# Fitting a helical minibinder to a cyanobacterial cyclic nucleotide-binding domain

This site poses a problem of mixed chemistry: nonpolar side chains lie among charged groups and exposed loop backbone, and a binder that covers them must compensate for the water it displaces. The target was a cyclic nucleotide-binding domain (cNMP-BD) protein from Cyanobacteriota, and the starting design was a 78-residue minibinder.

Target sequence: MLAECHPRSLLIGDAVMPRIRPAEIVEAWQKHGEPLLVPAGSVIFNAEEQGTTMYGLLEGEVVLKRGDQELERITAGDVFGEGAIAQDQHQRFSTAVAATDCKLATLDRERFLFLIHNSPVFALDVIASLSTRLRAIKGSLEPSQ

Starting binder: GRERERERERRRREYLAFAVFIYLFDPEAGRKALLLLQRVERGELSKEEAKEEIRKIPFKSPNPEKMREIINDALKNL

All structures and binding outcomes here were predicted, and none was measured.

At the start, binder helix 1 lay against the target's helical surface around I25, E27 and V121, while helix 2 met the target loop from M17 to I20. In each trial, a script made one or two replacements in the best design so far, called the reference.

## Trial 1: R12I and R31I

Modelling R12I with R31I suggested far poorer binding. Binder R12, on helix 1, had formed a salt bridge with target E27, while R31, on helix 2, had touched target M17 and hydrogen-bonded to the backbone of target P18. The variant could not be placed reliably. Isoleucine can make neither polar interaction, so either loss could have been responsible.

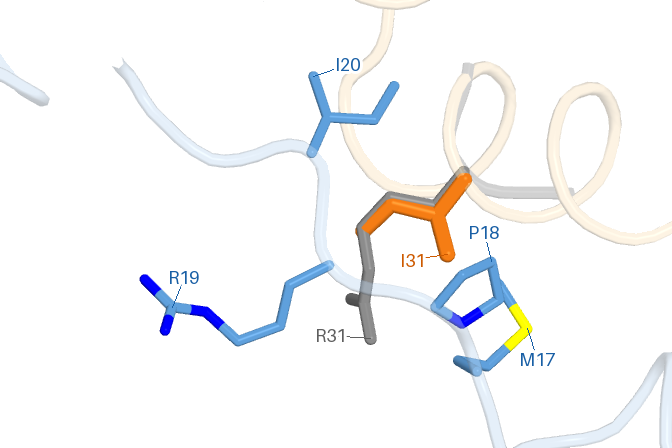
R31I overlaid on the earlier pose, with the old side chain gray, the new one orange, and target M17, P18, R19 and I20 blue. Throughout, dashed lines are the polar contacts of just the one model drawn; only those that persist from model to model count as bonds in the text.

## Trial 2: L35I

The L35I replacement compromised predicted affinity. Leucine on helix 2 had rested against target P18, whereas isoleucine found no lasting partner. Binder K32 and L34 also lost their contacts with target M17 and P18, respectively. Moving the branch closer to the backbone probably spoiled the fit against this loop.

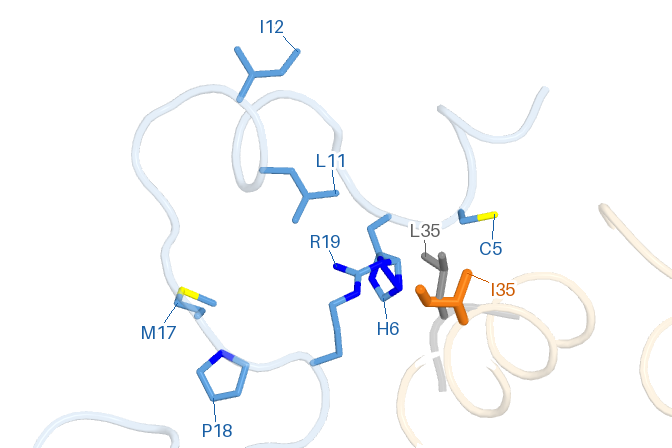
L35I with nearby target residues, including I12, M17 and P18.

## Trial 3: K32M and L35Y

With K32M and L35Y built into helix 2, the binder was predicted to be a tighter partner. Methionine kept the contact with target M17, tyrosine covered target M17 as well as P18, and binder R31 gained a hydrogen bond to the backbone of target M17. A broad ring and an uncharged neighbour plausibly suited this nonpolar stretch, although their contributions were not separated. Both were carried forward.

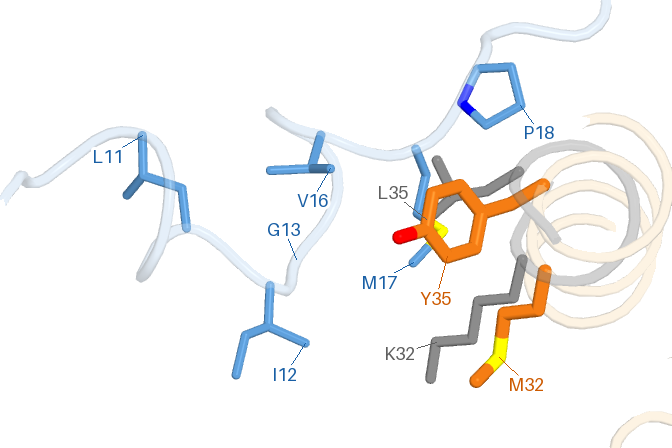
K32M and L35Y beside target L11, I12, M17 and P18.

## Trial 4: V20I and Y23F

The variant carrying V20I and Y23F was computed to engage the target far less strongly than the reference. On helix 1, V20 had fitted against target I25 and A28, while Y23 lay among target I20, I25 and V121 and hydrogen-bonded to target D125. No dependable pose remained. Removing the hydroxyl eliminated a hydrogen-bond donor, but crowding by the larger isoleucine could also have contributed.

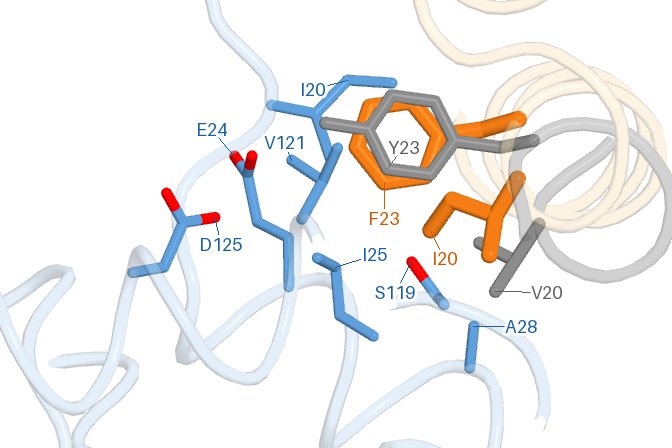
V20I and Y23F among target I20, I25, A28, V121 and D125.

## Trial 5: E9P and Y23D

In the presence of E9P and Y23D, predicted binding was greatly diminished. Binder E9 had sat near the like charge of target E27, and Y23 had supplied both packing and the bond to target D125. Without a credible pose, the cause was uncertain: proline could have disrupted helix 1, while aspartate removed the ring and put an acid where it might repel target D125.

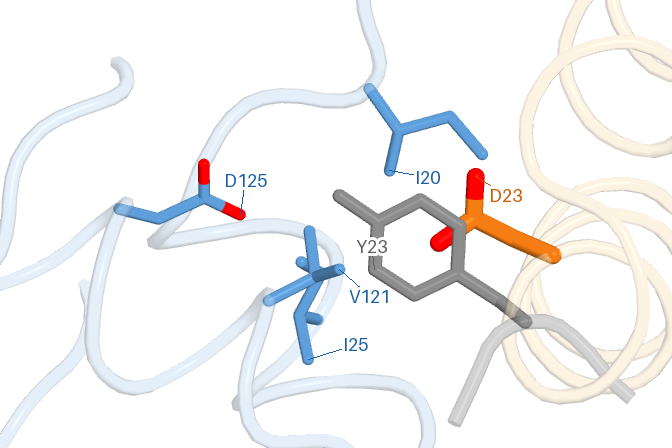
Y23D with target I20, I25, V121 and D125.

## Trial 6: E9I and L34Y

Calculations on E9I with L34Y suggested poorer binding. Isoleucine removed the like charge near target E27 but made no stable contact. On helix 2, tyrosine preserved leucine's packing against target P18 and I20 and added a hydrogen bond to target E24. These changes looked favorable, so the contacts did not explain the result.

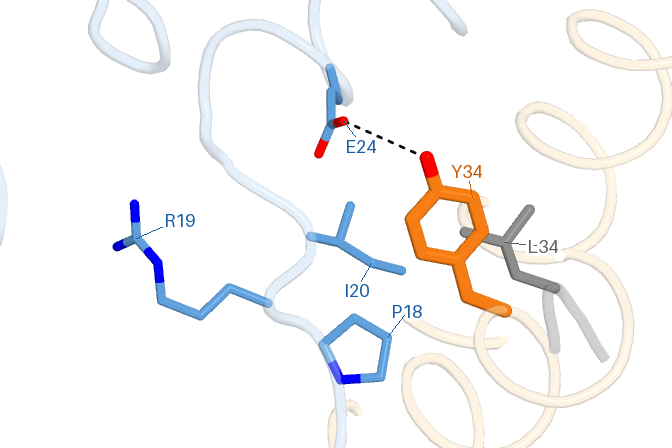
L34Y beside target P18, R19, I20 and E24.

## Trial 7: L16E and Q38K

The L16E and Q38K replacements severely reduced predicted affinity. Binder L16, on helix 1, had lain against target E24 and E27. Glutamate gave up that packing and brought a negative charge near target E27, and binder R13 lost its hydrogen bond to the backbone of target G33. On helix 2, lysine touched target P18 just as glutamine had, making L16E the likelier cause.

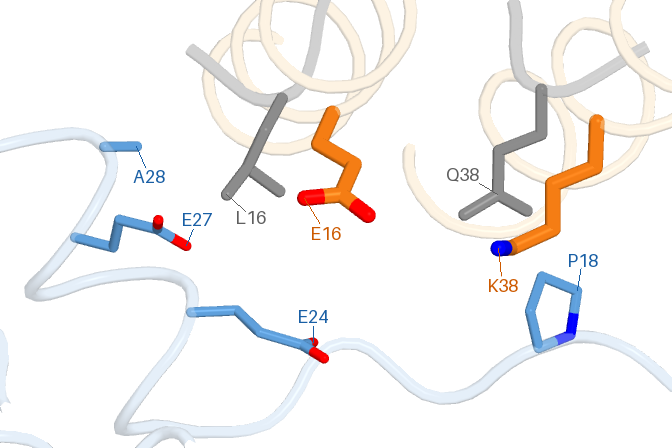
L16E and Q38K with target P18, E24, E27 and A28.

## Trial 8: R31E and E53N

Given R31E and E53N, the binder was expected to hold the target more tightly. Binder R31 had hydrogen-bonded to the backbone of target M17 and P18. Glutamate instead lay along target P18, R19 and I20 and bonded to the backbone of the last, presumably at its amide NH. On helix 3, N53 just grazed target L11, where E53 had lacked a regular partner.

Elsewhere, binder D26 gained a salt bridge with target R8 and M32 reached target L11, although P27 eased away from target V121 and R12 approached the like charge of target K103. A better match to the loop seemed a reasonable explanation, but neither replacement was tested alone. Both entered the reference.

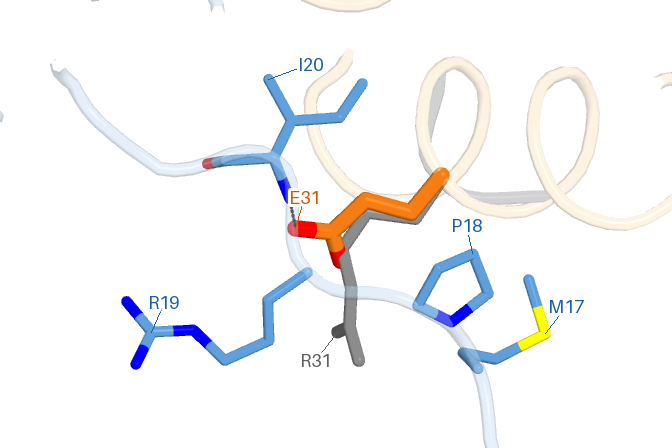
R31E with target M17, P18, R19 and I20, the old binder overlaid on the new pose.

## Trial 9: R12I and P27N

The variant with R12I and P27N was predicted to bind much more weakly than the reference. Binder R12 had paired with target E27, whereas P27, on helix 2, had only brushed target V121. As in trial 1, a design containing R12I had no trustworthy pose. That pointed toward the salt bridge, though the proline might also have mattered for local shape.

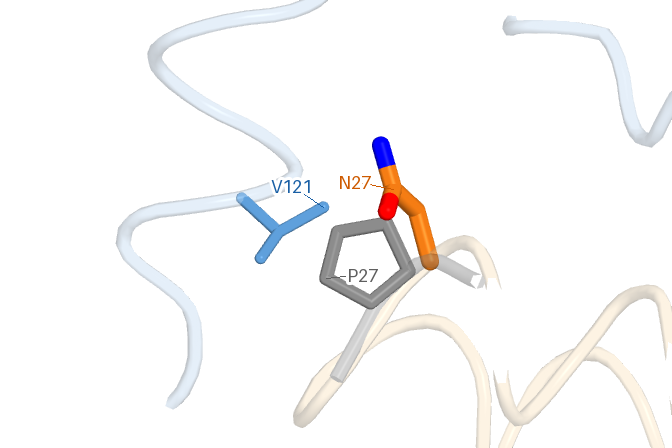
P27N beside target V121.

## Trial 10: L16E

With L16E alone, modelled binding appeared sharply diminished. Packing against target E24 and E27 again gave way to a close approach of like charges, and binder R12 lost its salt bridge. Renewed contact between binder P27 and target V121 did not compensate. This replacement was therefore damaging by itself, probably through both repulsion and lost packing.

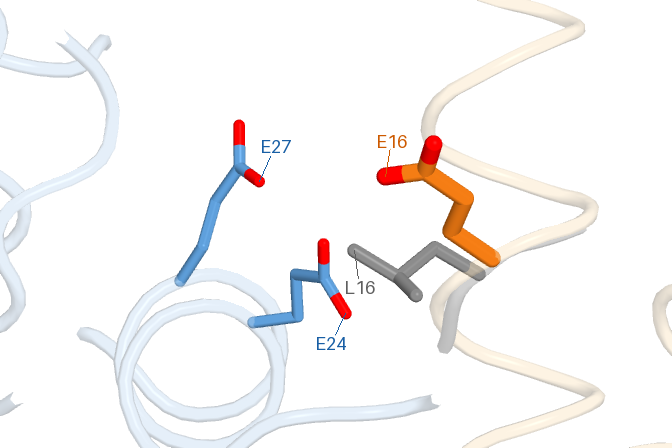
L16E facing target E24 and E27.

## Trial 11: R12M and L34A

Modelling R12M with L34A indicated far poorer binding. Methionine could not reproduce the salt bridge to target E27, and alanine lacked the reach with which leucine had covered target P18 and I20. No convincing complex emerged. Every removal of binder R12 had now gone badly, but always alongside another replacement.

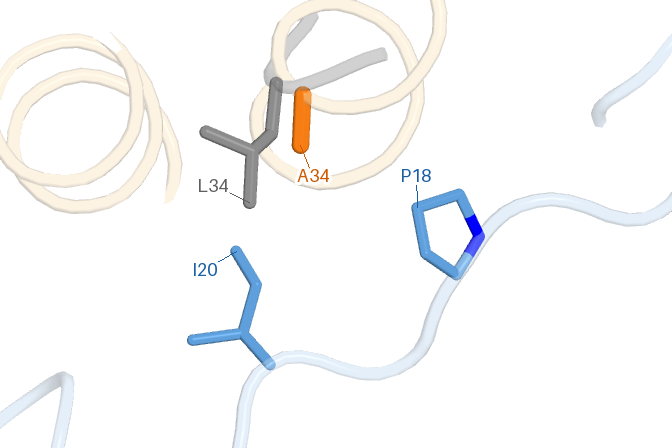
L34A with target P18 and I20.

## Trial 12: M32I and K60Y

The M32I and K60Y replacements left predicted affinity about the same. Isoleucine touched target R8, L11, I12 and M17, as methionine had, suggesting some tolerance of nonpolar shape. In a binder loop, tyrosine kept lysine's contact with target R8 without the like charge, while binder P58 lost contact with target P7. Neither replacement was retained.

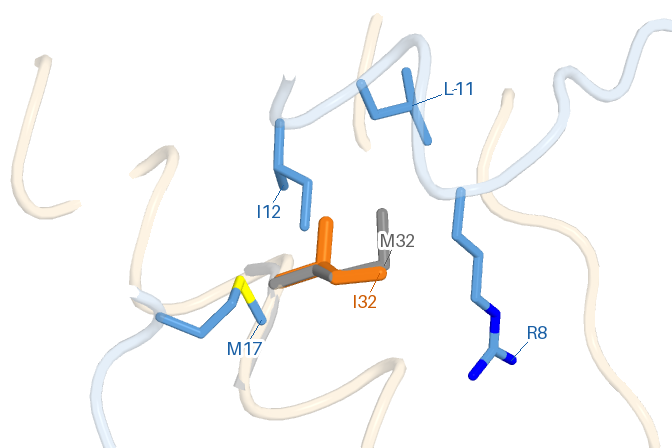
M32I among target R8, L11, I12 and M17.

## Trial 13: L24I

With L24I engineered into helix 1, the binder was predicted to be a much looser partner. Leucine had contacted target W29, L115 and S119, with a backbone hydrogen bond to that serine. Isoleucine still touched target W29 and S119 but lost both L115 and the bond. As the two side chains are isomers, shape was probably decisive.

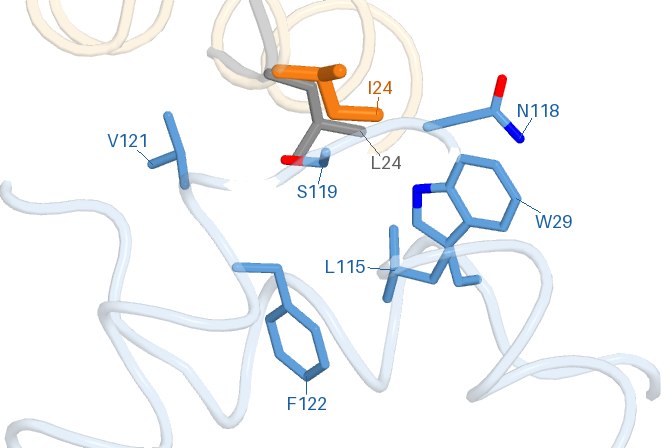
L24I with surrounding target residues, including W29, L115 and S119.

## Trial 14: F25K

The F25K variant engaged the target more strongly than the reference in the prediction. Neither side chain at this helix 1 position made a persistent target contact, so the interface offered no direct explanation. Lysine may simply have suited a solvent-facing position better than phenylalanine. The replacement was carried forward.

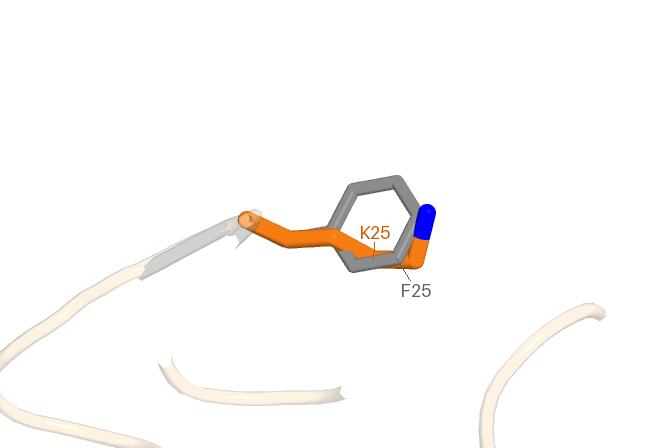
F25K, with no target residue near enough to be drawn.

## Trial 15: E31W

In the presence of E31W, computed binding fell steeply. In the current reference, binder E31 formed a salt bridge with target R19 as well as its hydrogen bond to the backbone of target I20. Tryptophan lay against target M17, R19 and I20 but made neither interaction, and binder R13 lost its packing against target G33. Added bulk apparently could not substitute for the polar contacts.

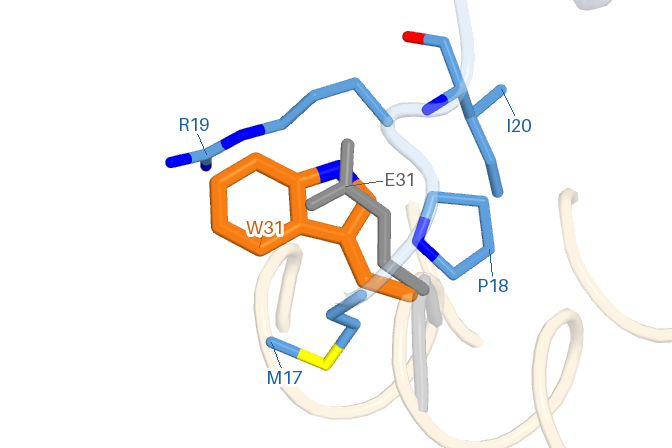
E31W beside target M17, P18, R19 and I20.

## Trial 16: Y23F and L37I

Calculations on Y23F with L37I suggested far weaker binding. Binder Y23 had hydrogen-bonded to target D125, while L37, on helix 2, had no consistent target contact. The variant had no reliable placement. This second setback involving Y23F strengthened the case for the hydroxyl, although an effect of L37I on the binder's fold could not be excluded.

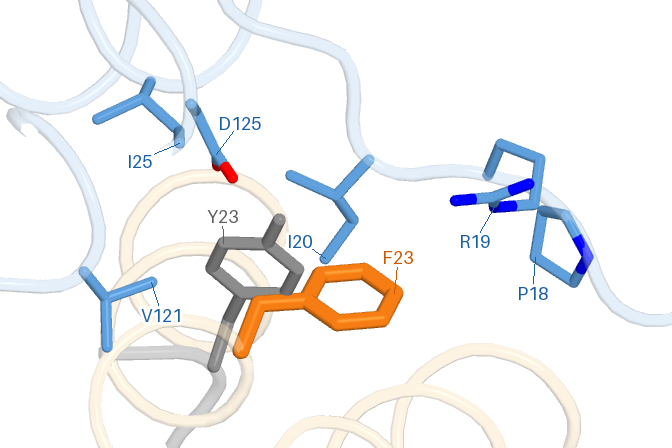
Y23F overlaid on the earlier pose, near target I20, I25, V121 and D125.

## Trial 17: L16R and Y35R

The L16R and Y35R replacements badly compromised predicted affinity. Binder R16 traded leucine's packing for a salt bridge with target E24. Binder Y35 had covered target I12, A15 and P18, of which arginine kept only P18. The pose shifted, and binder R12 lost its bridge to target E27. One new charge pair seemingly could not repay those losses.

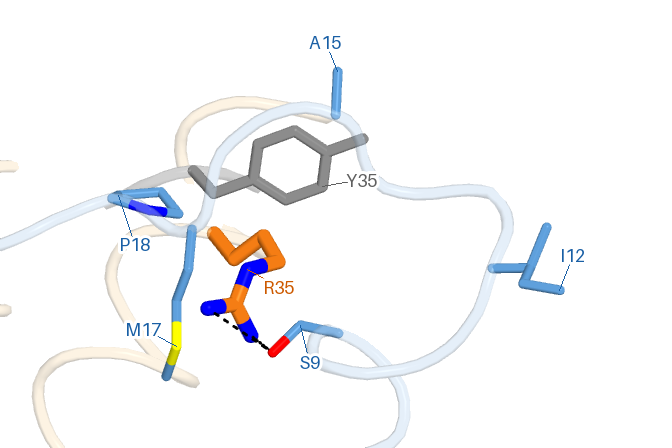
Y35R with target S9, I12, A15, M17 and P18.

## Trial 18: R68G

With R68G in helix 4, the binder was expected to be an essentially unchanged partner. Arginine had only skimmed target C5, and glycine made no lasting contact, consistent with a peripheral position. The reference was kept.

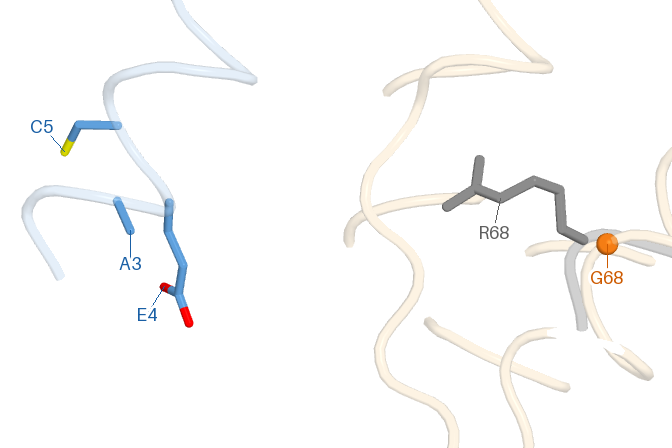
R68G near target A3, E4 and C5.

## Trial 19: G30A and Y35A

The variant with G30A and Y35A was modelled as binding far less strongly than the reference. Binder position 30, on helix 2, remained in marginal contact with target I20. At position 35, alanine retained target I12 and P18 but lost A15, and binder R13 lost its hydrogen bond and packing with target G33. Removal of the ring was a plausible cause, though the methyl added at position 30 could also have interfered.

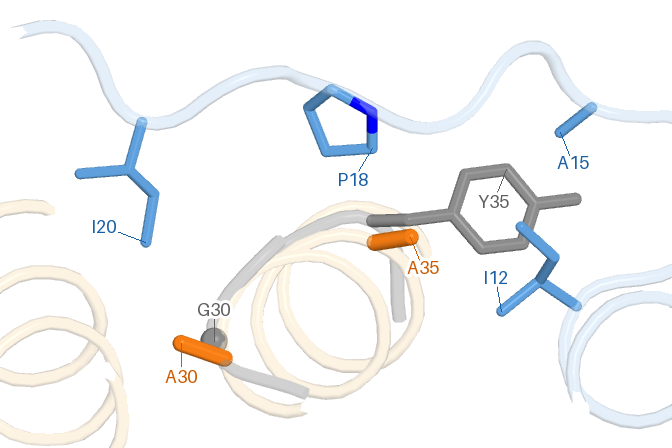
G30A and Y35A with target I12, A15, P18 and I20.

## The design carrying F25K, R31E, K32M, L35Y and E53N

The best design was the reference established in trial 14, which also carried the replacements from trials 3 and 8. It was predicted to bind far better than the start, with a confidently modelled interface.

Final binder: GRERERERERRRREYLAFAVFIYLKDPEAGEMALYLLQRVERGELSKEEAKENIRKIPFKSPNPEKMREIINDALKNL

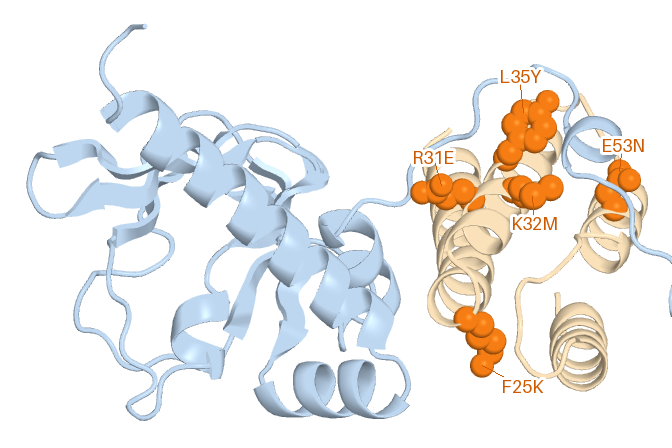
The final complex, with the target pale blue, the binder pale orange, and side chains that differ from the start as orange spheres.

## What this target wants from a binder

On binder helix 1, the predictions favored keeping the original contacts: leucine at 16 against target E24 and E27, leucine at 24 against target W29 and L115, and tyrosine at 23 bonded to target D125. Binder R12 paired with target E27, V20 fitted target I25 and A28, and R13 reached the backbone of target G33. The evidence was cleanest for the two leucines, each of which was replaced alone.

On helix 2, they favored glutamate at 31 for target R19 and the I20 backbone, methionine or isoleucine at 32, leucine at 34, and tyrosine at 35 across target I12, A15 and P18. Most of these preferences rested on paired replacements. Away from the contacts, lysine was preferred to phenylalanine at binder position 25.

The predictions argued against charge at binder position 16, isoleucine at 24 or 35, and tryptophan at 31. Less directly, they discouraged removing the charge at 12, the hydroxyl at 23 or the ring at 35. An added hydrogen bond or salt bridge did not guarantee better predicted binding, and even exchanging leucine for its isomer could be costly.